# Mutating an antibody Fv against an HTH arsR-type domain

The target is an HTH arsR-type domain-containing protein from unclassified Candidatus Saccharibacteria: MMNVRQVEKIVKGFANRRRIQILMIIENNPGITLYEIAQKAKIRFRNASEHTRKLAEAELIVKKYKAQTVEHRLTDRGRKALKFCRIIE

The starting Fv, with VH and VL each numbered sequentially: VH: QVQLQQSGPELVKPGASVKMSCKASGYTFTSYEIGWVKQRTGQGLEWIGEIVPQYGIVYYNEKFKDKATLTADKSSNTAYMQLSSLTSEDSAVYFCARQPQKYYYGLDYWGQGTTVTVSS VL: DIELTQSPASLSASVGETVTITCRASGNADDMLAWYQQKQGKSPQLLVYKASNLADGVPSRFSGSGSGTQYSLKINSLQPEDFGSYYCQHDDEDLSSTFGGGTKLEIK

Folding the sequences together gives this model.
């Protein structure tokens, strides 16, 4: 049985061109920091912060807190979201 | 108390330049960006650009990239905007406002505005 | 770049009424939308950030809502101090920012 409310939350989590770009950046650079994400995506730091928050809320990425930084990695769901995007491209 | 104190009014001739200031106090200057907003009399708000004082990075509205120059001096907690080649279209109130660098909240504190009047 | 269209451009209402101001984005603003109030002769003041969150010190009679391309600011039970101009704002992903054209709220 599909939980359509949960699926809506997940899909909304990556239904944005920058969040898809960020998922690919994280896929290619596991453990990447927020600053590095902003630089590679060519967006403001605060916008990158909002995008990664939304991705984490949708369980598409996990954040690992280190002393002075936050590392980002894809979840299994994040990898599946990118696979979906590549299928429908 | 967070304050953004802007420099006083300017009466200038066409073709001249003007440089106005926005002095910040009551917070960590390098933790916030300073945005600049134009408002002509009886009209709406227009985003000019913003500066990231921590790094000296500036983002401009394309309309203003050849008109406005944004700078900041971390040692005096002051941001500046210079307007060049003034015309009557530049007569307006110019606001500075801050927003957090590392998260989205909006322009939460505004200066009182600097009025620029360009007259022959 | 995303454009913002506010409506109405002006609005007359009485104290005690409830009004709604809208902001339509030309593309998905992704809840990165703020609302500001500007009283005549004064600096703008932040009311709402991220579409629906009230800024500190803003009365609860103000509320923001919407998503995607459609956003609204609602003012319940208008007070005399609420008359003035209202602006929406969006941070563009392409390193720019945009204000809506504004809505002037006048006492009837």

All structures and binding outcomes here are computer predictions, and none has been measured.

1. What effect does VL L95Y+S96D have on the starting design's affinity for the target? No discernible effect is predicted. In CDR-L3, VL Leu95 rests against Ile43 of a target loop, and tyrosine spreads that contact to the flanking Lys42 and Arg44. VL Asp96 keeps the backbone hydrogen bond that Ser96 makes with target Arg44. Neither the broader contact nor the added negative charge yields a net gain, so the starting sequence remains the working design.

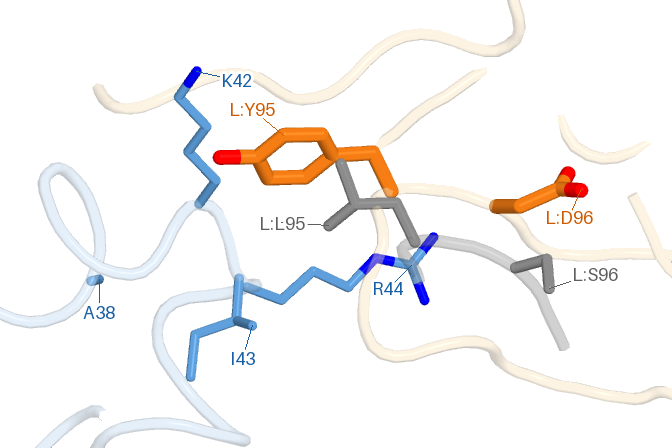
VL L95Y+S96D beside target Lys42, Ile43 and Arg44, with old side chains in gray, new ones in orange and target residues in blue. The close-ups each come from a single predicted structure, whose polar contacts are dashed; the text goes by what most predictions agree on, which may be fewer bonds.

2. Is VH E33W + VL L95W expected to increase affinity? No, a large decrease is expected. In the working design, VH Glu33 of CDR-H1 forms a salt bridge with target Arg46, and VL Leu95 meets target Ile43. The mutant cannot be placed reliably on the target, so its contacts are unknown. Losing the charge that pairs with Arg46 is a plausible cause, as is the bulk of the tryptophans. The mutant is set aside.

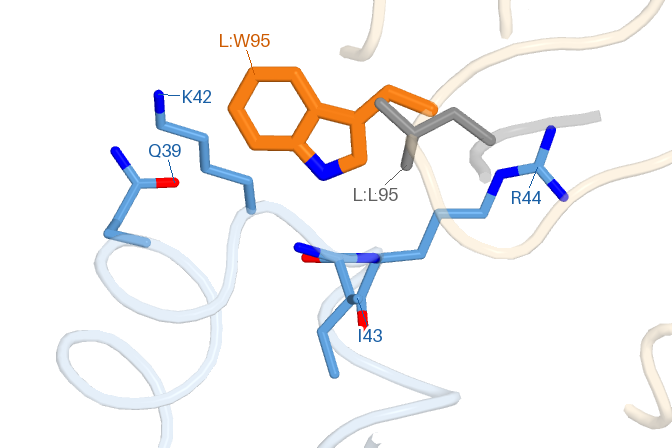
VL L95W with target Gln39, Lys42, Ile43 and Arg44.

3. Is it true that VH E33D + VL L95G would leave binding unaffected? Yes, predicted binding is essentially unaffected. VH Asp33, though shorter than glutamate, still forms the salt bridge with target Arg46. VL Gly95 gives up the contact with target Ile43 and only grazes Arg44, while VL Asp94 loses its salt bridge with target Arg17. The result suggests that an acid of either length serves at VH 33 and that a large side chain is not essential at VL 95. The working design stays the same.

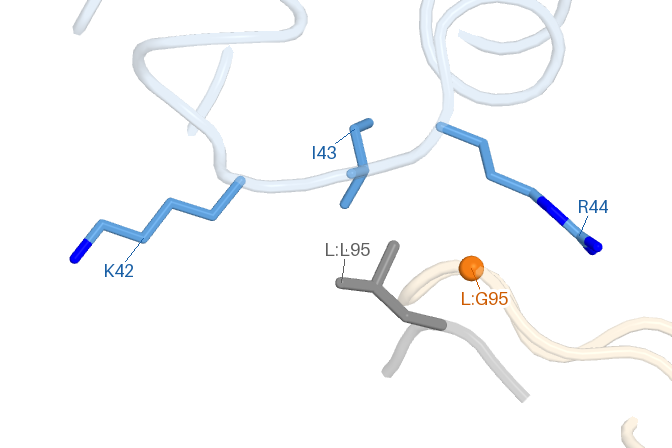
VL L95G with target Lys42, Ile43 and Arg44.

4. Is VL D94E+L95I predicted to be the better binder? Yes, it is predicted to be better. VL Glu94 retains the salt bridges that aspartate makes with Arg17 and Arg18 on a target helix, and it now also lies against Arg18. VL Ile95 contacts target Arg44 as well as Ile43. The longer acid and the differently branched hydrocarbon may fit this basic surface more closely without altering charge, though their shares cannot be separated. Both mutations enter the working design.

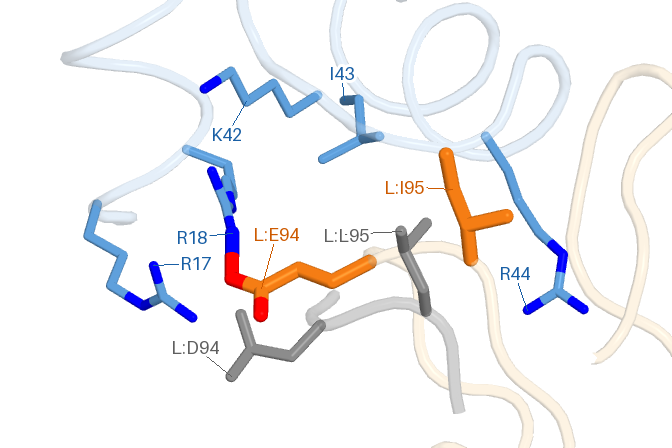
VL D94E+L95I with target Arg17, Arg18, Ile43 and Arg44.

5. Would you keep VL E93D+S97G or drop it? Drop it, because predicted binding suffers. VL Glu93 nestles against target Arg18, Ile43 and Asn47, forms a salt bridge with Arg18, and hydrogen-bonds to His51 and, backbone to backbone, to Arg44. Aspartate preserves all of this and adds a hydrogen bond to Asn47. VL 97 only brushes target Arg44 as either serine or glycine. Neighbouring VL Glu94 does stop lying against target Arg18, and glycine may loosen CDR-L3, but the contacts explain the decline only weakly.

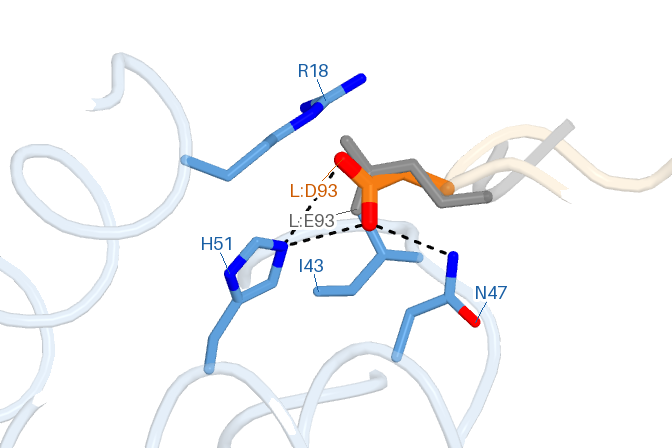
VL E93D with target Arg18, Ile43, Asn47 and His51.

6. How does VH Y103P + VL D91E affect affinity? Predicted affinity increases greatly. In CDR-H3, VH Tyr103 makes only glancing contact with target Arg46 and Glu50, whereas proline settles against Arg46, Asn47 and Glu50 on the same helix. VH Tyr104 gains a hydrogen bond to target Asn47, although VH Gln99 eases away from Arg46. VL Glu91 keeps aspartate's salt bridge with target Arg46 but loses the one with Arg44. A compact, rigid proline may seat the loop more snugly, but the gain belongs to the pair, and both join the working design.

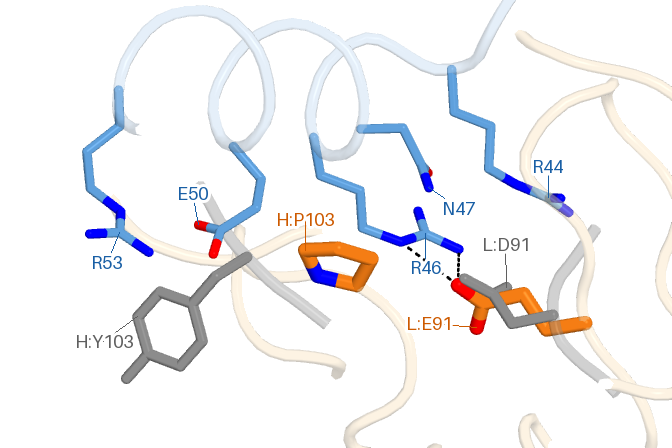
VL D91E + VH Y103P with target Arg44, Arg46, Asn47 and Glu50.

7. Should VH V52W + VL S96Y be expected to raise affinity? No, a steep drop is expected. In CDR-H2, VH Trp52 touches target Phe45 as valine does, and VL Tyr96 keeps the backbone hydrogen bond to target Arg44. However, VH Ile57 loses contact with Phe45, and VH Glu33 no longer lies against target Arg46. These changes suggest that the larger rings displace their neighbours. Renewed contact between VH Gln99 and Arg46 and a hydrogen bond from VL Ser97 to Arg44 do not rescue the mutant, which is discarded.

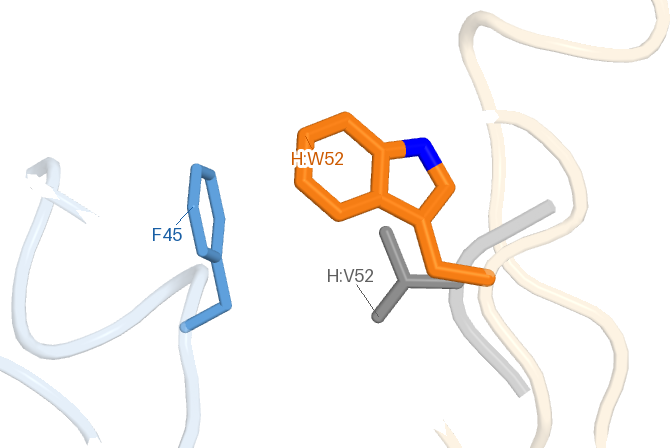
VH V52W with target Phe45.

8. Would VH Y104E + VL S96A leave binding as it is? No, binding is predicted to drop. VH Glu104 loses tyrosine's hydrogen bond to target Asn47 and puts a negative charge near target Glu50. VL Ala96 retains the backbone hydrogen bond to target Arg44, and VH Gln99 moves against Arg46. The change at VH 104 is the likelier cause: acids pair well with this target's arginines, but here an acid faces another acid. Neither mutation is kept.

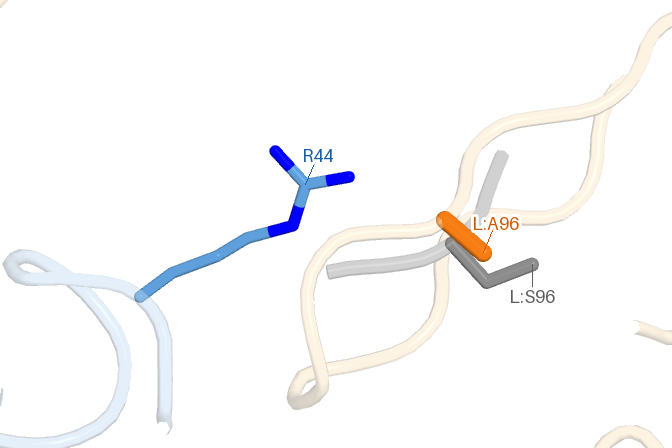
VL S96A with target Arg44.

9. Does VH Y55K+Q99W give the better predicted binder? No, it is predicted to be worse. VH Lys55 still touches target Phe45, but it replaces an aromatic ring with a flexible, positive side chain near an already basic surface. VH Trp99 presses on target Arg46, which glutamine only skims. Meanwhile VH Val52 loses contact with Phe45 and VH Pro103 with Arg46, so the tryptophan's contact may come at the expense of a better fit elsewhere. The working design is unchanged.

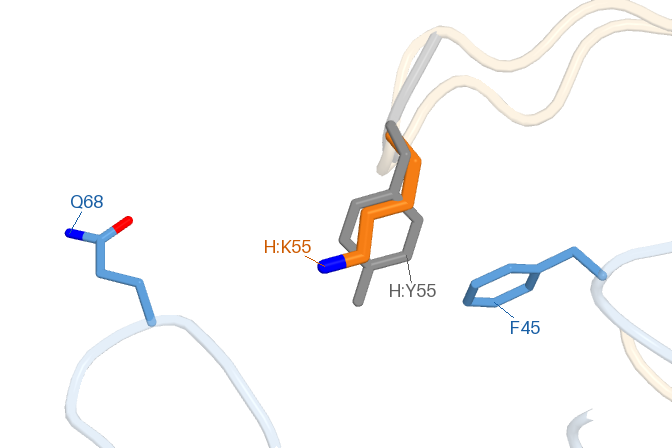
VH Y55K with target Phe45 and Gln68.

10. Is VL I95L+S96H one to keep or to drop? Either would do, since predicted binding does not shift. VL Ile95 now sits only lightly against target Lys42, Ile43 and Arg44, and leucine leans on Arg44. VL His96 keeps the backbone hydrogen bond to that arginine, as every residue tried there does. VH Gln99 gains contact with target Arg46, while VH Glu50 stops lying against Arg44. These small exchanges appear to balance, and the working design retains VL Ile95 and Ser96.

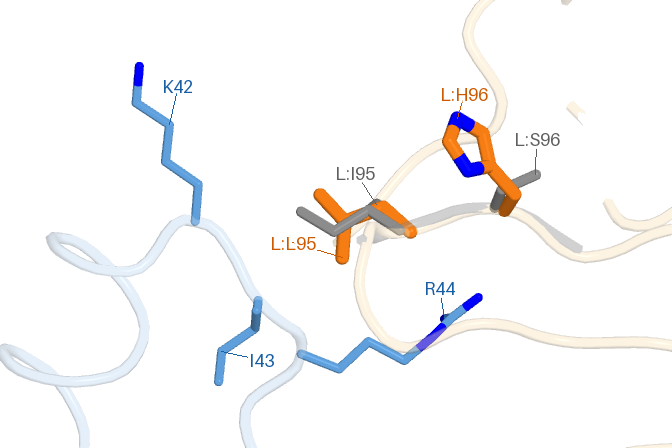
VL I95L+S96H with target Lys42, Ile43 and Arg44.

11. What does VH Q101P + VL D92S do to affinity? Predicted affinity increases. VH 101 scarcely reaches target Arg46 as either residue, and VL Ser92 makes the same backbone hydrogen bond to target Arg44 as aspartate. The differences lie nearby: VH Gln99 comes against Arg46 and VL Ser97 hydrogen-bonds to Arg44, while VH Glu50 lies less closely on Arg44. Similar shifts occur in mutants that do not improve, so the contacts leave the gain unexplained. Proline may stiffen CDR-H3, and serine may relieve charge crowding in the acidic CDR-L3. Both are carried forward.

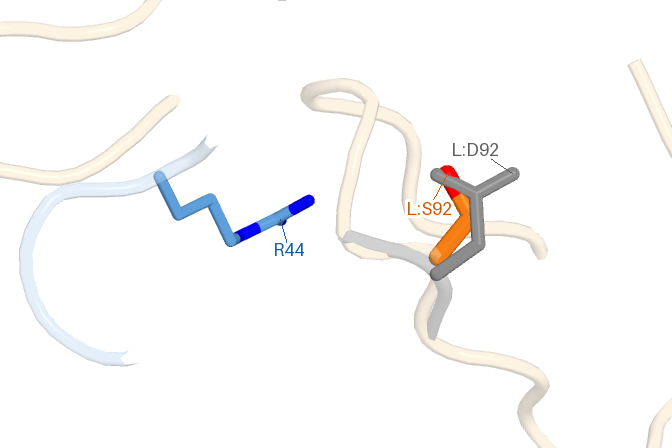
VL D92S with target Arg44.

12. Is an increase in affinity expected from VH Y104S + VL E94Y? No, a decrease is expected. VH Ser104 makes no lasting contact with the target, so the hydrogen bond to Asn47 disappears. VL Tyr94 hydrogen-bonds to target Arg17 and Arg18 and rests against Arg18 and Ile43, but it cannot form glutamate's salt bridges. VL Glu93 also lies less closely on Arg18. Neutral hydrogen bonds may be a poor substitute for charge pairing here, though the loss at VH 104 could matter too. The mutant is not adopted.

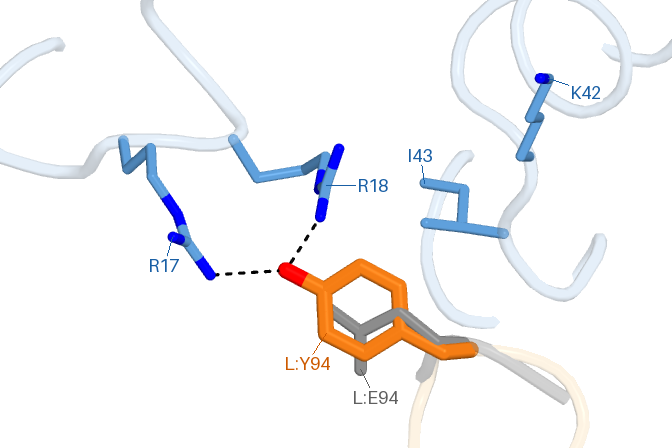
VL E94Y with target Arg17, Arg18 and Ile43.

13. Is it true that binding is unaffected by VH Y59M+Q99E? Yes, it is predicted to be about the same. In CDR-H2, VH Met59 preserves tyrosine's contacts with target Arg44 and Phe45 but loses the hydrogen bond to the Phe45 backbone. VH Glu99 stays against target Arg46 and adds a salt bridge. The gain and loss may cancel, or both may be minor, since VH Glu33, VH Glu50 and VL Glu91 already pair with Arg46. The working design stands.

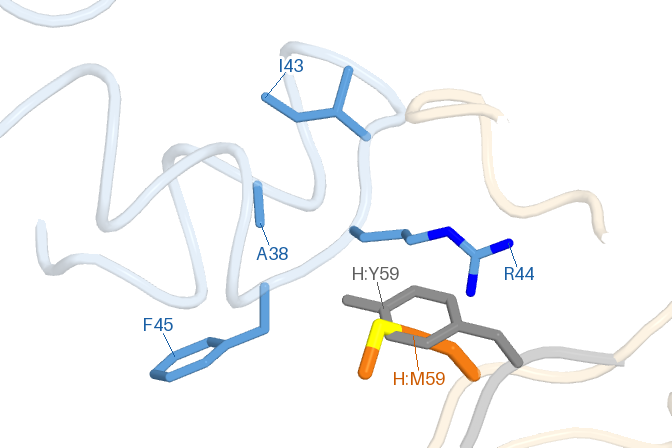
VH Y59M with target Ile43, Arg44 and Phe45.

14. Is VH I57W + VL I95L predicted to bind better than the working design? No, it is predicted to bind worse. VH Trp57 keeps isoleucine's contacts with target Tyr35 and Phe45 and extends to Gln39. Yet VH Tyr59 loses its seat on Phe45, and VL Ser97 loses its hydrogen bond to target Arg44. VL Leu95 touches target Ile43 and Arg44 just as isoleucine does, and it is tolerated in mutant 10. Crowding by the tryptophan is therefore the more probable cause, and neither mutation is retained.

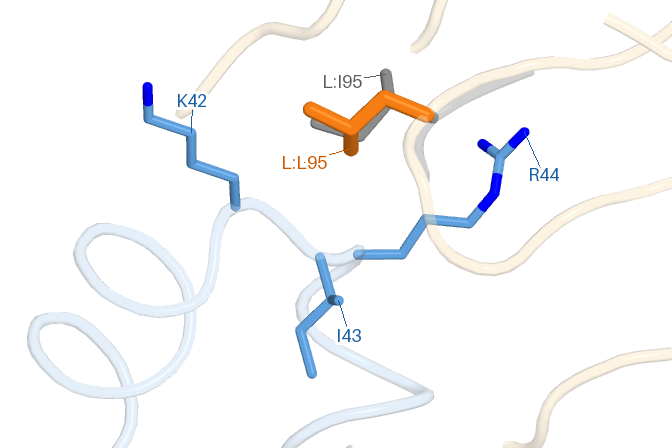
VL I95L with target Lys42, Ile43 and Arg44.

15. Would you keep or drop VH Y59W+P103V? Drop it, as predicted binding suffers badly. VH Trp59 stays on target Arg44 but meets Ala38 and Ile43 in place of Phe45, and the hydrogen bond to the Phe45 backbone is lost. VL Ser97 also lets go of Arg44. VH Val103 touches target Arg46, Asn47 and Glu50 as proline does, but without proline's backbone constraint. Methionine at VH 59 also lacks the hydrogen bond and is tolerated in mutant 13, so the displaced ring or a looser CDR-H3 seems the better explanation.

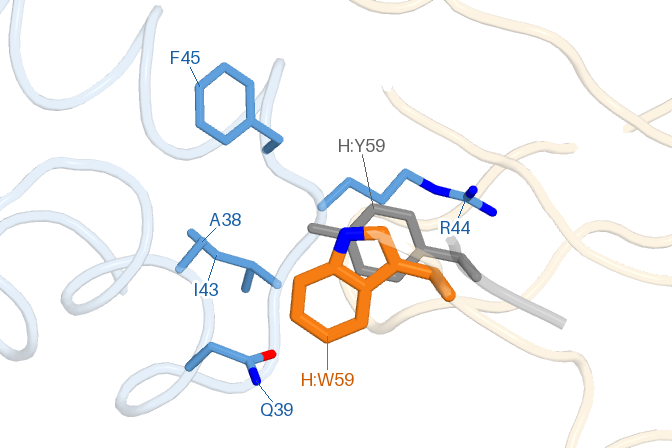
VH Y59W with target Ala38, Ile43, Arg44 and Phe45.

The best design overall is mutant 11, which carries VH Q101P+Y103P and VL D91E+D92S+D94E+L95I. Its interface is modelled with confidence, and it is predicted to bind far better than the starting design.

Its sequences are: VH: QVQLQQSGPELVKPGASVKMSCKASGYTFTSYEIGWVKQRTGQGLEWIGEIVPQYGIVYYNEKFKDKATLTADKSSNTAYMQLSSLTSEDSAVYFCARQPPKPYYGLDYWGQGTTVTVSS VL: DIELTQSPASLSASVGETVTITCRASGNADDMLAWYQQKQGKSPQLLVYKASNLADGVPSRFSGSGSGTQYSLKINSLQPEDFGSYYCQHESEEISSTFGGGTKLEIK

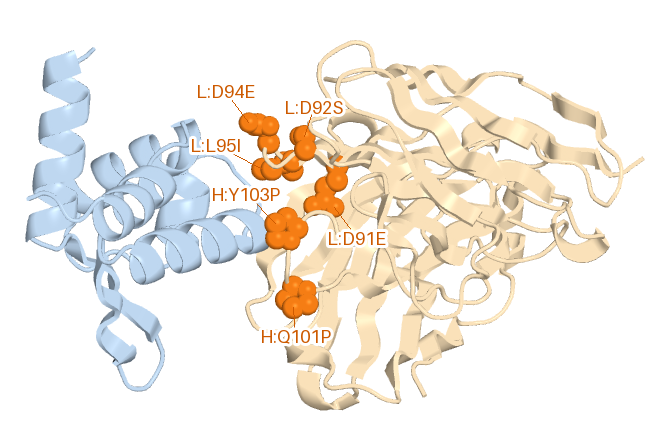
The final complex, with the target in pale blue, the binder in pale orange and side chains that differ from the start as orange spheres.

Against this target, the predictions favor acids placed at the arginines. VH Glu33, VH Glu50 and VL Glu91 pair with target Arg46, and VH Glu50 also pairs with Arg44. VL Glu93 engages target Arg18, while VL Glu94 spans Arg17 and Arg18. Aspartate appears adequate at VH 33, but the best design has glutamate at all these positions. VL 92 and 96 hold target Arg44 through backbone hydrogen bonds, for which serine suffices, and VL 95 tolerates a range of sizes.

Around target Phe45, the predictions favor the existing fit of VH Val52, Tyr55, Ile57 and Tyr59. In CDR-H3 they favor proline at VH 101 and 103, with VH Tyr104 reaching target Asn47. Because every mutant changes a pair of residues, these preferences are inferences. The changes to avoid appear to be an acid beside target Glu50, removal of the charges at VH 33 or VL 94, and added bulk around target Phe45 and Arg46, where every mutant with a new tryptophan is predicted to bind worse.